Fitting a nanobody to a KTSC domain

The surface this nanobody covered on its target, a KTSC domain-containing protein, was built from helices and the loops beside them. It mixed positively charged lysines and arginines with hydrophobic and aromatic side chains. Every structure and binding effect described here was predicted by computer, and none was measured in a laboratory.

Target sequence: MDRIRIKSNDLKSVGYDESMQTLEIEFHHGGVYQYFGVPKKIYDGLMKSVLSHGQYHTRYIKNRYRHEKSL

Starting nanobody: QVQLVETGGGLVQAGGSLRLSCAASGNISSFFEVGWYRQAPGKQRELVAAIIYLGRLLYADSVQGRFTISRDNAKNAVYLQMNSLTPEDTAVYFCNALFIPDDGDRKAYNYWGQGTQVTVSS

In silico complex, binder last:
Amino acid sequence: MDRIRIKSNDLKSVGYDESMQTLEIEFHHGGVYQYFGVPKKIYDGLMKSVLSHGQYHTRYIKNRYRHEKSL
Amino acid sequence: QVQLVETGGGLVQAGGSLRLSCAASGNISSFFEVGWYRQAPGKQRELVAAIIYLGRLLYADSVQGRFTISRDNAKNAVYLQMNSLTPEDTAVYFCNALFIPDDGDRKAYNYWGQGTQVTVSS
Repeated sequence: MDRIRIKSNDLKSVGYDESMQTLEIEFHHGGVYQYFGVPKKIYDGLMKSVLSHGQYHTRYIKNRYRHEKSL
Repeated sequence: QVQLVETGGGLVQAGGSLRLSCAASGNISSFFEVGWYRQAPGKQRELVAAIIYLGRLLYADSVQGRFTISRDNAKNAVYLQMNSLTPEDTAVYFCNALFIPDDGDRKAYNYWGQGTQVTVSS
């Protein structure tokens, strides 16, 4: 999945596939994770929120969506 | 653009209950998140409870099991039922709504109420 590099202490890059509703996150601490069943509005919020990307992930993504480590 | 007005605060004895209401001037169902924050004297404002996009509920650990958030989209209102209150729940409670725009360039925006005082006596 194509990813965009972002300026964040915790997240290195983020990608989203709307047709598959799959959010992919690469962390600076290592690992690439895919989150499934993620609505586009959740992805939009990650890119637009006033919260840090790490805070947003913790609040709205972590432990809400089924995920797998892909690398 | 959107106004939020809290009601239902007051003085209550420990172990008691209160129900807070937040009336919104706009379409509350269109917000990414609606919820309640509180601020005690000398402390930072903290999340109490929220209803997040697609209806997920989020509670602070300190209120889990005692407080219940709900909303009525037809009335544009958000409620916080607070049971088993303790003096540590004493704070100003603020209604909050988070808007995330659909267009690609606009940033998210928070709307805040003026707050309602909750005081729990021992």

Residues are numbered sequentially along each chain, without an antibody numbering scheme. Each mutant was built from the working design, the best so far, and compared with it. All substitutions were in the nanobody's binding loops, CDR1, CDR2 and CDR3.

The first mutant combined F32M, R56N and P101I, one in each loop. Phe32 had rested against the target's Lys41, Ile42 and Tyr60, Arg56 had lain beside its Arg64, and Pro101's backbone had hydrogen-bonded to its Lys48. The combination was predicted to be harmful. No reliable pose emerged, perhaps because an aromatic ring and a loop-stiffening proline were lost together.

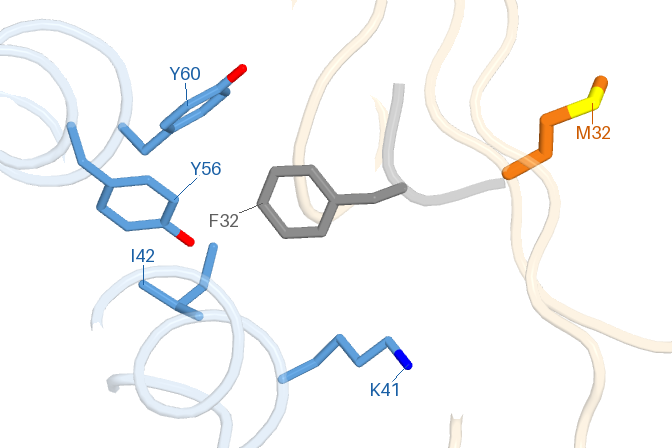
F32M overlaid on the earlier pose near target Lys41, Ile42 and Tyr60, with the old side chain gray, the new one orange and target residues blue. Dashes in these pictures mark polar contacts in a single prediction; some don't hold up in repeat predictions, and the text doesn't count them.

Next came F32Y, E33Q and A108S. Beside Phe32, Glu33 had formed a salt bridge with target Arg59 and a hydrogen bond with target Tyr60, while Ala108 in CDR3 had bonded backbone to backbone with target Lys48. Predicted binding was reduced, and the placement was uncertain. Glutamine cannot form a salt bridge, which may have contributed.

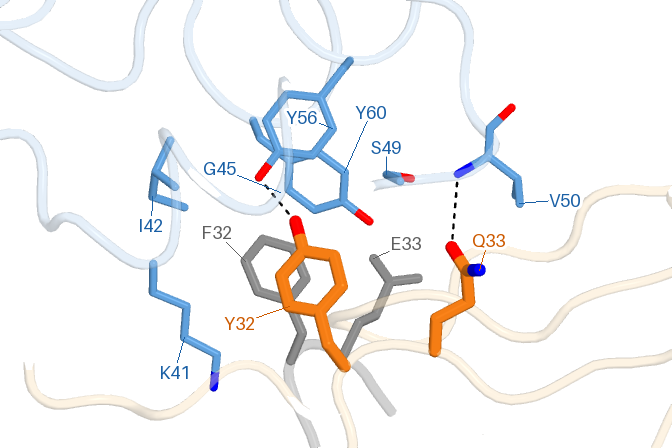
F32Y and E33Q with target Lys41, Ile42, Tyr56 and Tyr60.

D102P and A108D changed Asp102 and Ala108, both hydrogen-bonded to target Lys48, with Asp102 also forming a salt bridge to target Lys41. This mutant came out behind in the prediction, without a trustworthy pose. Proline lacks both a charge and a backbone NH, so it probably could not stand in for the aspartate.

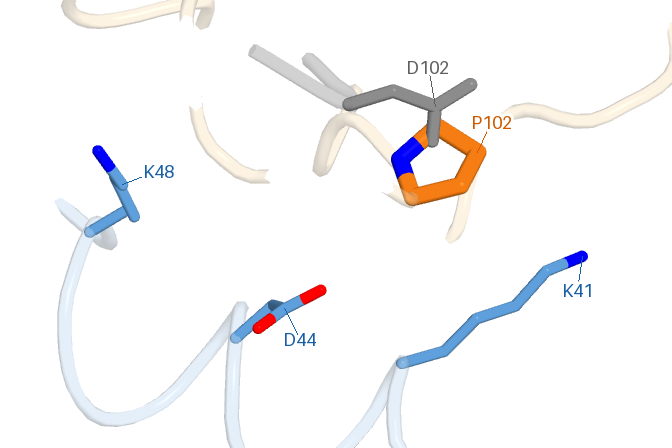
D102P with target Lys41, Asp44 and Lys48.

In CDR2, R56W and L58Q replaced the arginine next to target Arg64 and a leucine that only grazed target Arg59. Predicted binding was greatly improved, and this became the working design. Trp56 lay against the target's Ile42, Arg64 and Tyr65, and Gln58 hydrogen-bonded to both the backbone and side chain of its Arg59, although the nanobody's Tyr53 lost touch with target Ile42. The pair plausibly relieved repulsion between two arginines while adding packing and polar bonds, but their shares could not be separated.

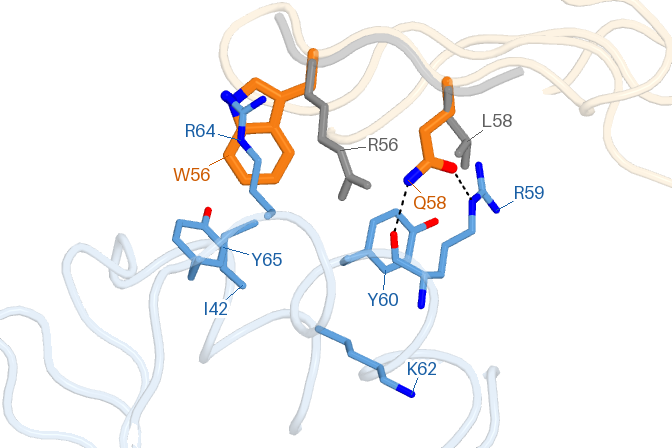
R56W and L58Q with target Ile42, Arg59, Arg64 and Tyr65.

K107R and A108Y altered CDR3 where Lys107 leaned on target Lys48, and Ala108 bonded to that residue's backbone and touched target Ser49. The pair was predicted to be very damaging. With no dependable pose, there were no contacts to explain why.

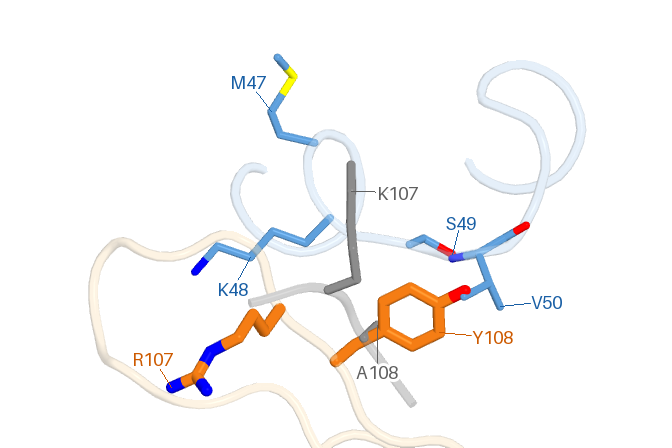
K107R and A108Y overlaid on the earlier pose near target Lys48, Ser49 and Val50.

F32Y and Y53V involved two rings that met target Lys41, with Phe32 also covering the target's Ile42 and Tyr60, and Tyr53 its Pro39. The mutant fell far behind in the prediction and could not be placed reliably. Valine may have been too short at 53, or the added hydroxyl at 32 may have crowded a snug site.

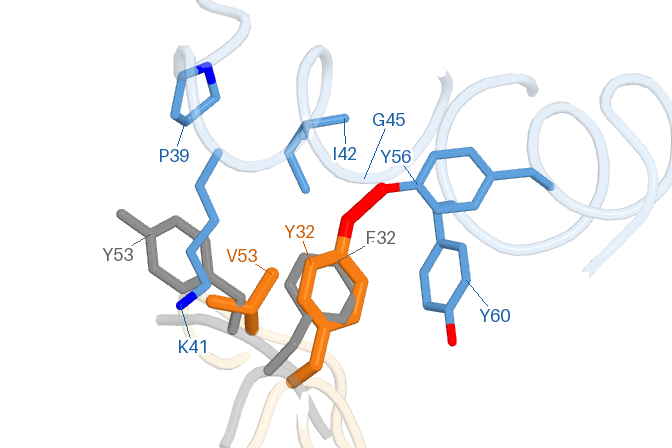
F32Y and Y53V with target Pro39, Lys41, Ile42 and Tyr60.

Another mutant joined S30D, at a CDR1 serine with no lasting target contact, to K107R and A108Y beside target Lys48. Predicted binding was sharply reduced. The pose was again unresolved, so the extra negative charge had not rescued the pair.

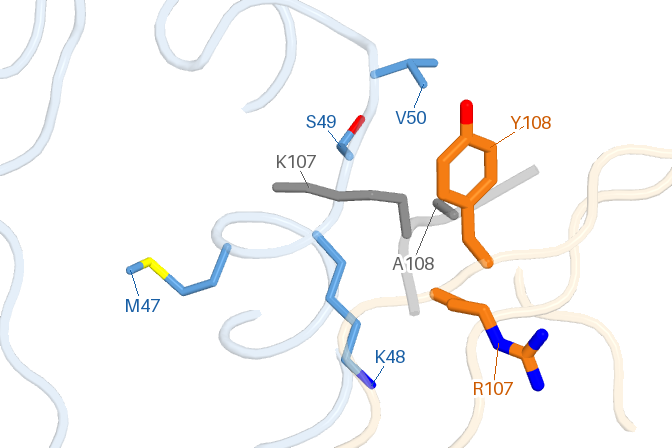
K107R and A108Y with target Lys48, Ser49 and Val50.

A108P and N110D replaced the alanine bonded to target Lys48 and an asparagine that brushed target Val50. They were predicted to be very harmful, and gave no credible pose. Proline restricts the backbone and might have distorted CDR3.

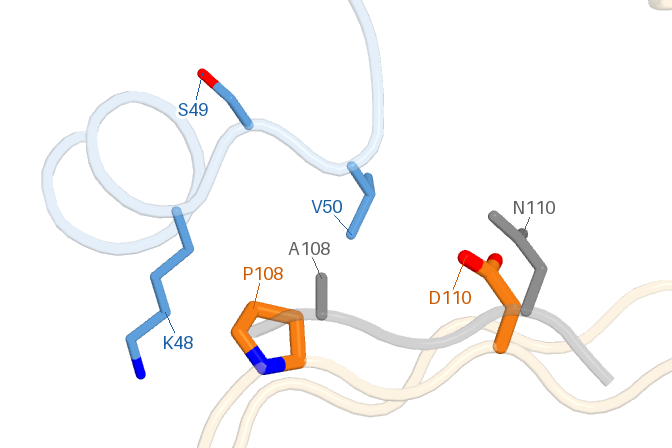
A108P and N110D with target Lys48, Ser49 and Val50.

Elsewhere in CDR3 came I100T and R106M. Ile100 had nestled against the target's Lys41 and Gly45, hydrogen-bonding to Lys41 through its own backbone, while Arg106 only skimmed target Lys48. This mutant came out far behind in the prediction, its position unclear. The smaller, more polar threonine may have filled isoleucine's space poorly.

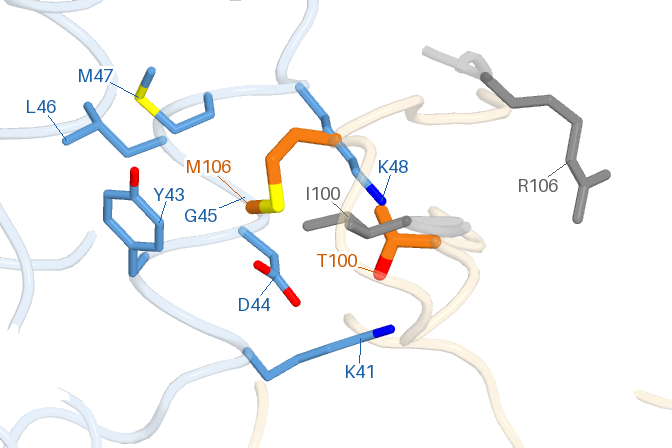
I100T and R106M overlaid on the earlier pose near target Lys41, Gly45 and Lys48.

A50G and Y53N trimmed CDR2, where Ala50 lightly touched target Arg59 and Tyr53 covered the target's Pro39 and Lys41. Predicted binding was much reduced, with no convincing pose. Like valine, asparagine lacks a broad ring, a possible shared cause.

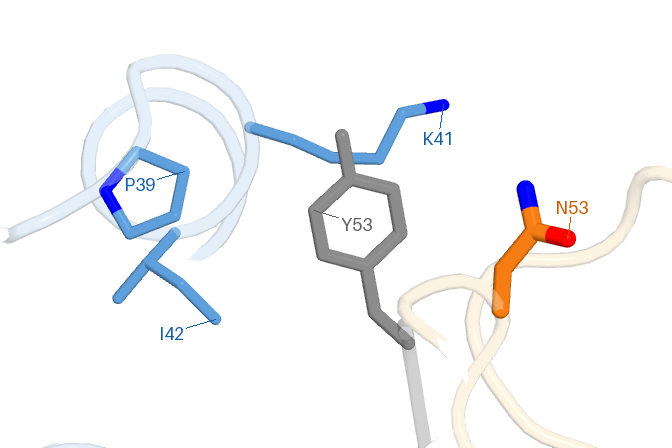
Y53N with target Pro39, Lys41 and Ile42.

L54T and I100V shortened a CDR2 leucine at the fringe of target Pro39 and the isoleucine against the target's Lys41 and Gly45. The result was predicted to be highly damaging. Thr54 grazed target Ile42, and Val100 met the target's Asp44 and Gly45 but lost the bond to Lys41. Phe32 and Tyr53 each gained a contact, yet Asp102's salt bridge vanished, as did packing of Leu47 on target Arg59 and Tyr53 on target Pro39. The shorter side chains seemed to let the whole interface shift.

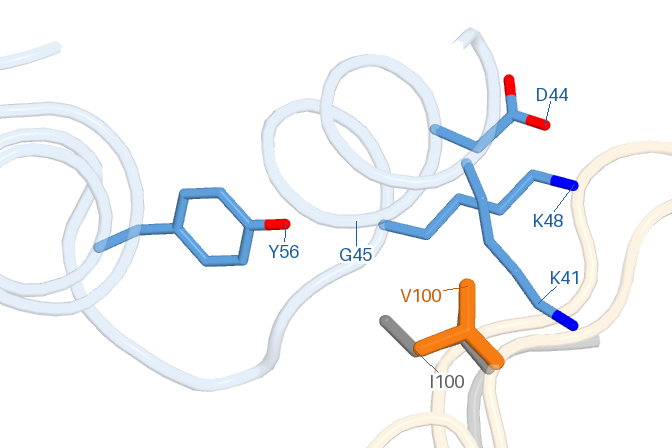
I100V with target Lys41, Asp44, Gly45 and Lys48.

G55D and K107R changed a CDR2 glycine with no consistent target contact and the lysine resting on target Lys48. They were predicted to be helpful and were carried forward. Asp55 made no stable contact and Arg107 only brushed that lysine, but Tyr53 regained target Ile42 and added a backbone hydrogen bond with target Arg64, while Gln58 settled against target Arg59. The benefit looked indirect, perhaps from a reshaped CDR2 or a better charge match.

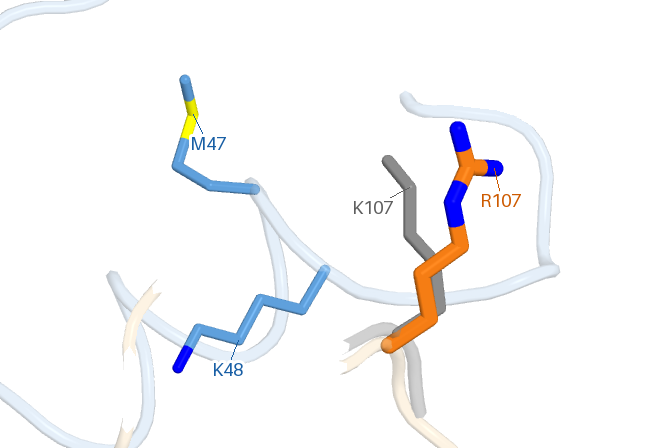
K107R with target Met47 and Lys48.

S30D, F99D and A108Y followed. Neither Ser30 nor Phe99, in CDR3, had held a target contact, whereas Ala108 still bonded to the backbone of target Lys48. The mutant came out ahead in the prediction and became the working design. Tyr108 gave up that bond and joined Leu98 and Ile100 around target Val50. Ile100 also traded packing on target Lys41 for Lys48, and Glu33 lost some contact with target Tyr60. A small hydrophobic cluster may explain the gain. This design differed from the unfavorable S30D, K107R and A108Y mutant only by Asp55 and Asp99, so context evidently mattered.

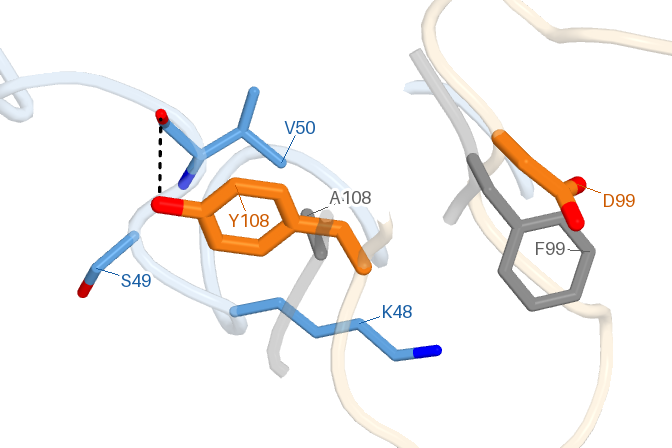
F99D and A108Y with target Lys48, Ser49 and Val50.

E33N and Y53R replaced the glutamate bonded to the target's Arg59 and Tyr60, and the tyrosine spanning its Pro39, Lys41 and Ile42. Predicted binding was severely reduced, and no firm pose was found. Losing an acid and adding a base probably suited this positive surface badly.

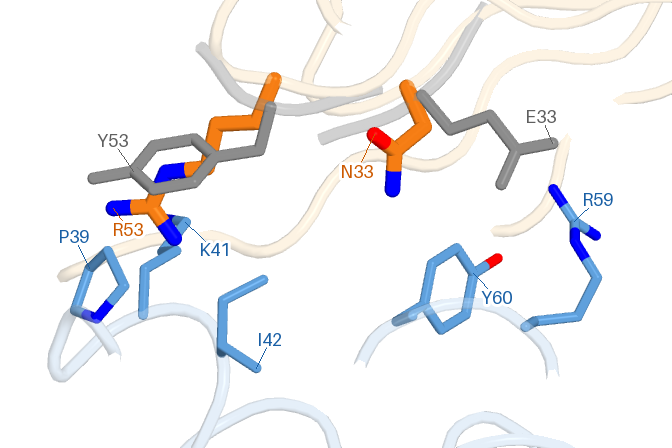
E33N and Y53R overlaid on the earlier pose near target Pro39, Lys41, Arg59 and Tyr60.

Then came L54M, W56R and D102E. Leu54 had skirted the target's Pro39 and Arg64, Trp56 now lay on its Tyr60 and Arg64, and Asp102 paired with its Lys41. The set was predicted to be very harmful, leaving the pose in doubt. Restoring arginine likely brought back the repulsion with target Arg64.

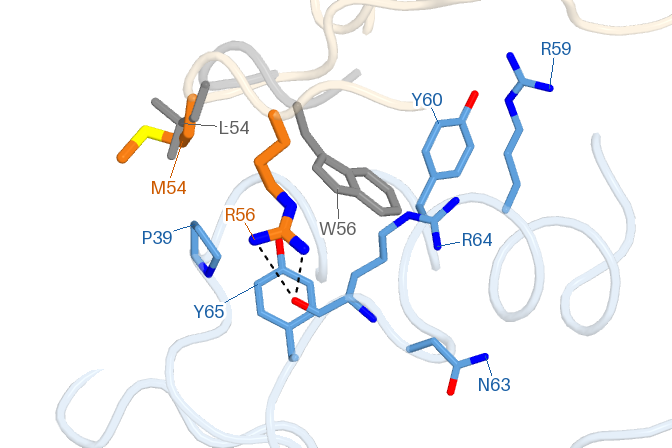
L54M and W56R with target Pro39, Tyr60 and Arg64.

Y53D and W56V removed the CDR2 rings covering the target's Pro39, Lys41, Ile42, Tyr60 and Arg64. The mutant landed far behind in the prediction, with no reliable placement. A favorable charge apparently could not replace so much aromatic surface.

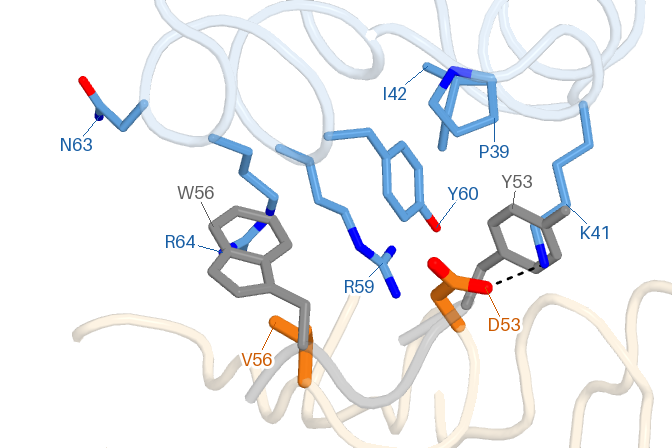
Y53D and W56V with target Pro39, Lys41, Ile42, Tyr60 and Arg64.

D102P and Y108D replaced the CDR3 partners of the target's Lys41 and Val50. They were predicted to be strongly damaging. The nanobody adopted a different pose in which neither new residue kept a target contact, suggesting that the loop had lost its anchors.

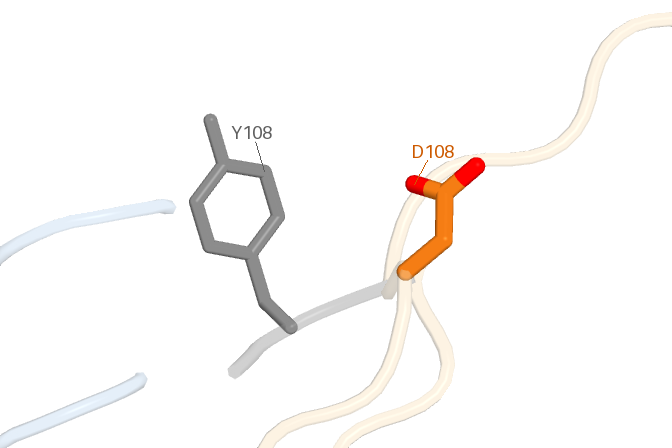
Y108D with the earlier binder overlaid on the new pose and no target residue close enough to draw.

F32V, E33F and W56E changed three residues around target Tyr60, including the partner of target Arg59. Predicted binding was greatly reduced, and the pose was uncertain. Two rings and a salt bridge were removed together, so no single substitution could be blamed.

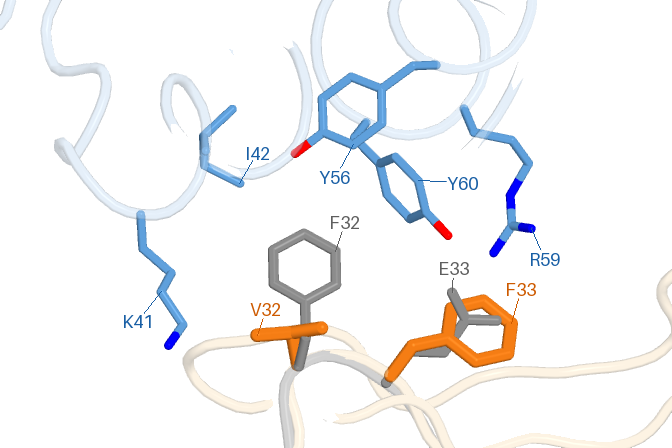
F32V and E33F overlaid on the earlier pose near target Lys41, Ile42, Arg59 and Tyr60.

The best design therefore carried S30D, G55D, R56W, L58Q, F99D, K107R and A108Y. It came out far ahead of the starting nanobody in the prediction, with a confidently modelled interface.

Final nanobody: QVQLVETGGGLVQAGGSLRLSCAASGNISDFFEVGWYRQAPGKQRELVAAIIYLDWLQYADSVQGRFTISRDNAKNAVYLQMNSLTPEDTAVYFCNALDIPDDGDRRYYNYWGQGTQVTVSS

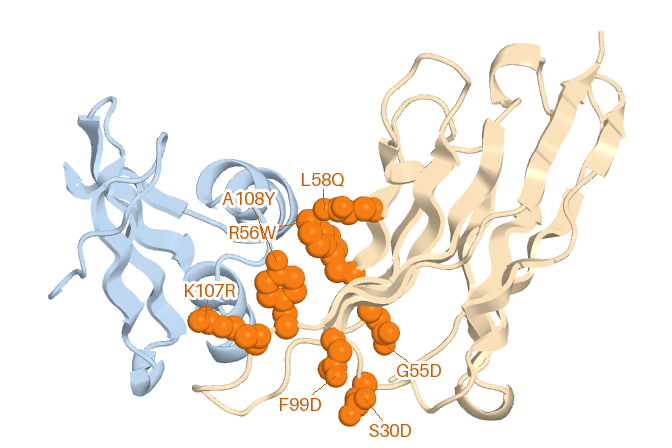
The final complex, with the target pale blue, the nanobody pale orange and substituted side chains as orange spheres.

The predictions favored a binder with aromatic Phe32, Tyr53 and Trp56, supported by Ile52, over the target's Pro39, Lys41, Ile42, Tyr60 and Arg64. They favored acidic Glu33 and Asp102 opposite the target's Arg59 and Lys41, with Gln58 and the framework's Tyr37 also hydrogen-bonding to that arginine. In CDR3, hydrophobic Leu98, Ile100 and Tyr108 gathered around target Val50, while the backbones of Pro101 and Arg106 held target Lys48.

The changes to avoid, according to these predictions, were shrinking the rings or Ile100, removing either salt bridge, placing arginine at 53 or 56, and putting proline at 102 or 108. Added aspartates appeared in improved designs only at positions without stable target contacts. Because substitutions always came in groups, these preferences remained inferences about combinations.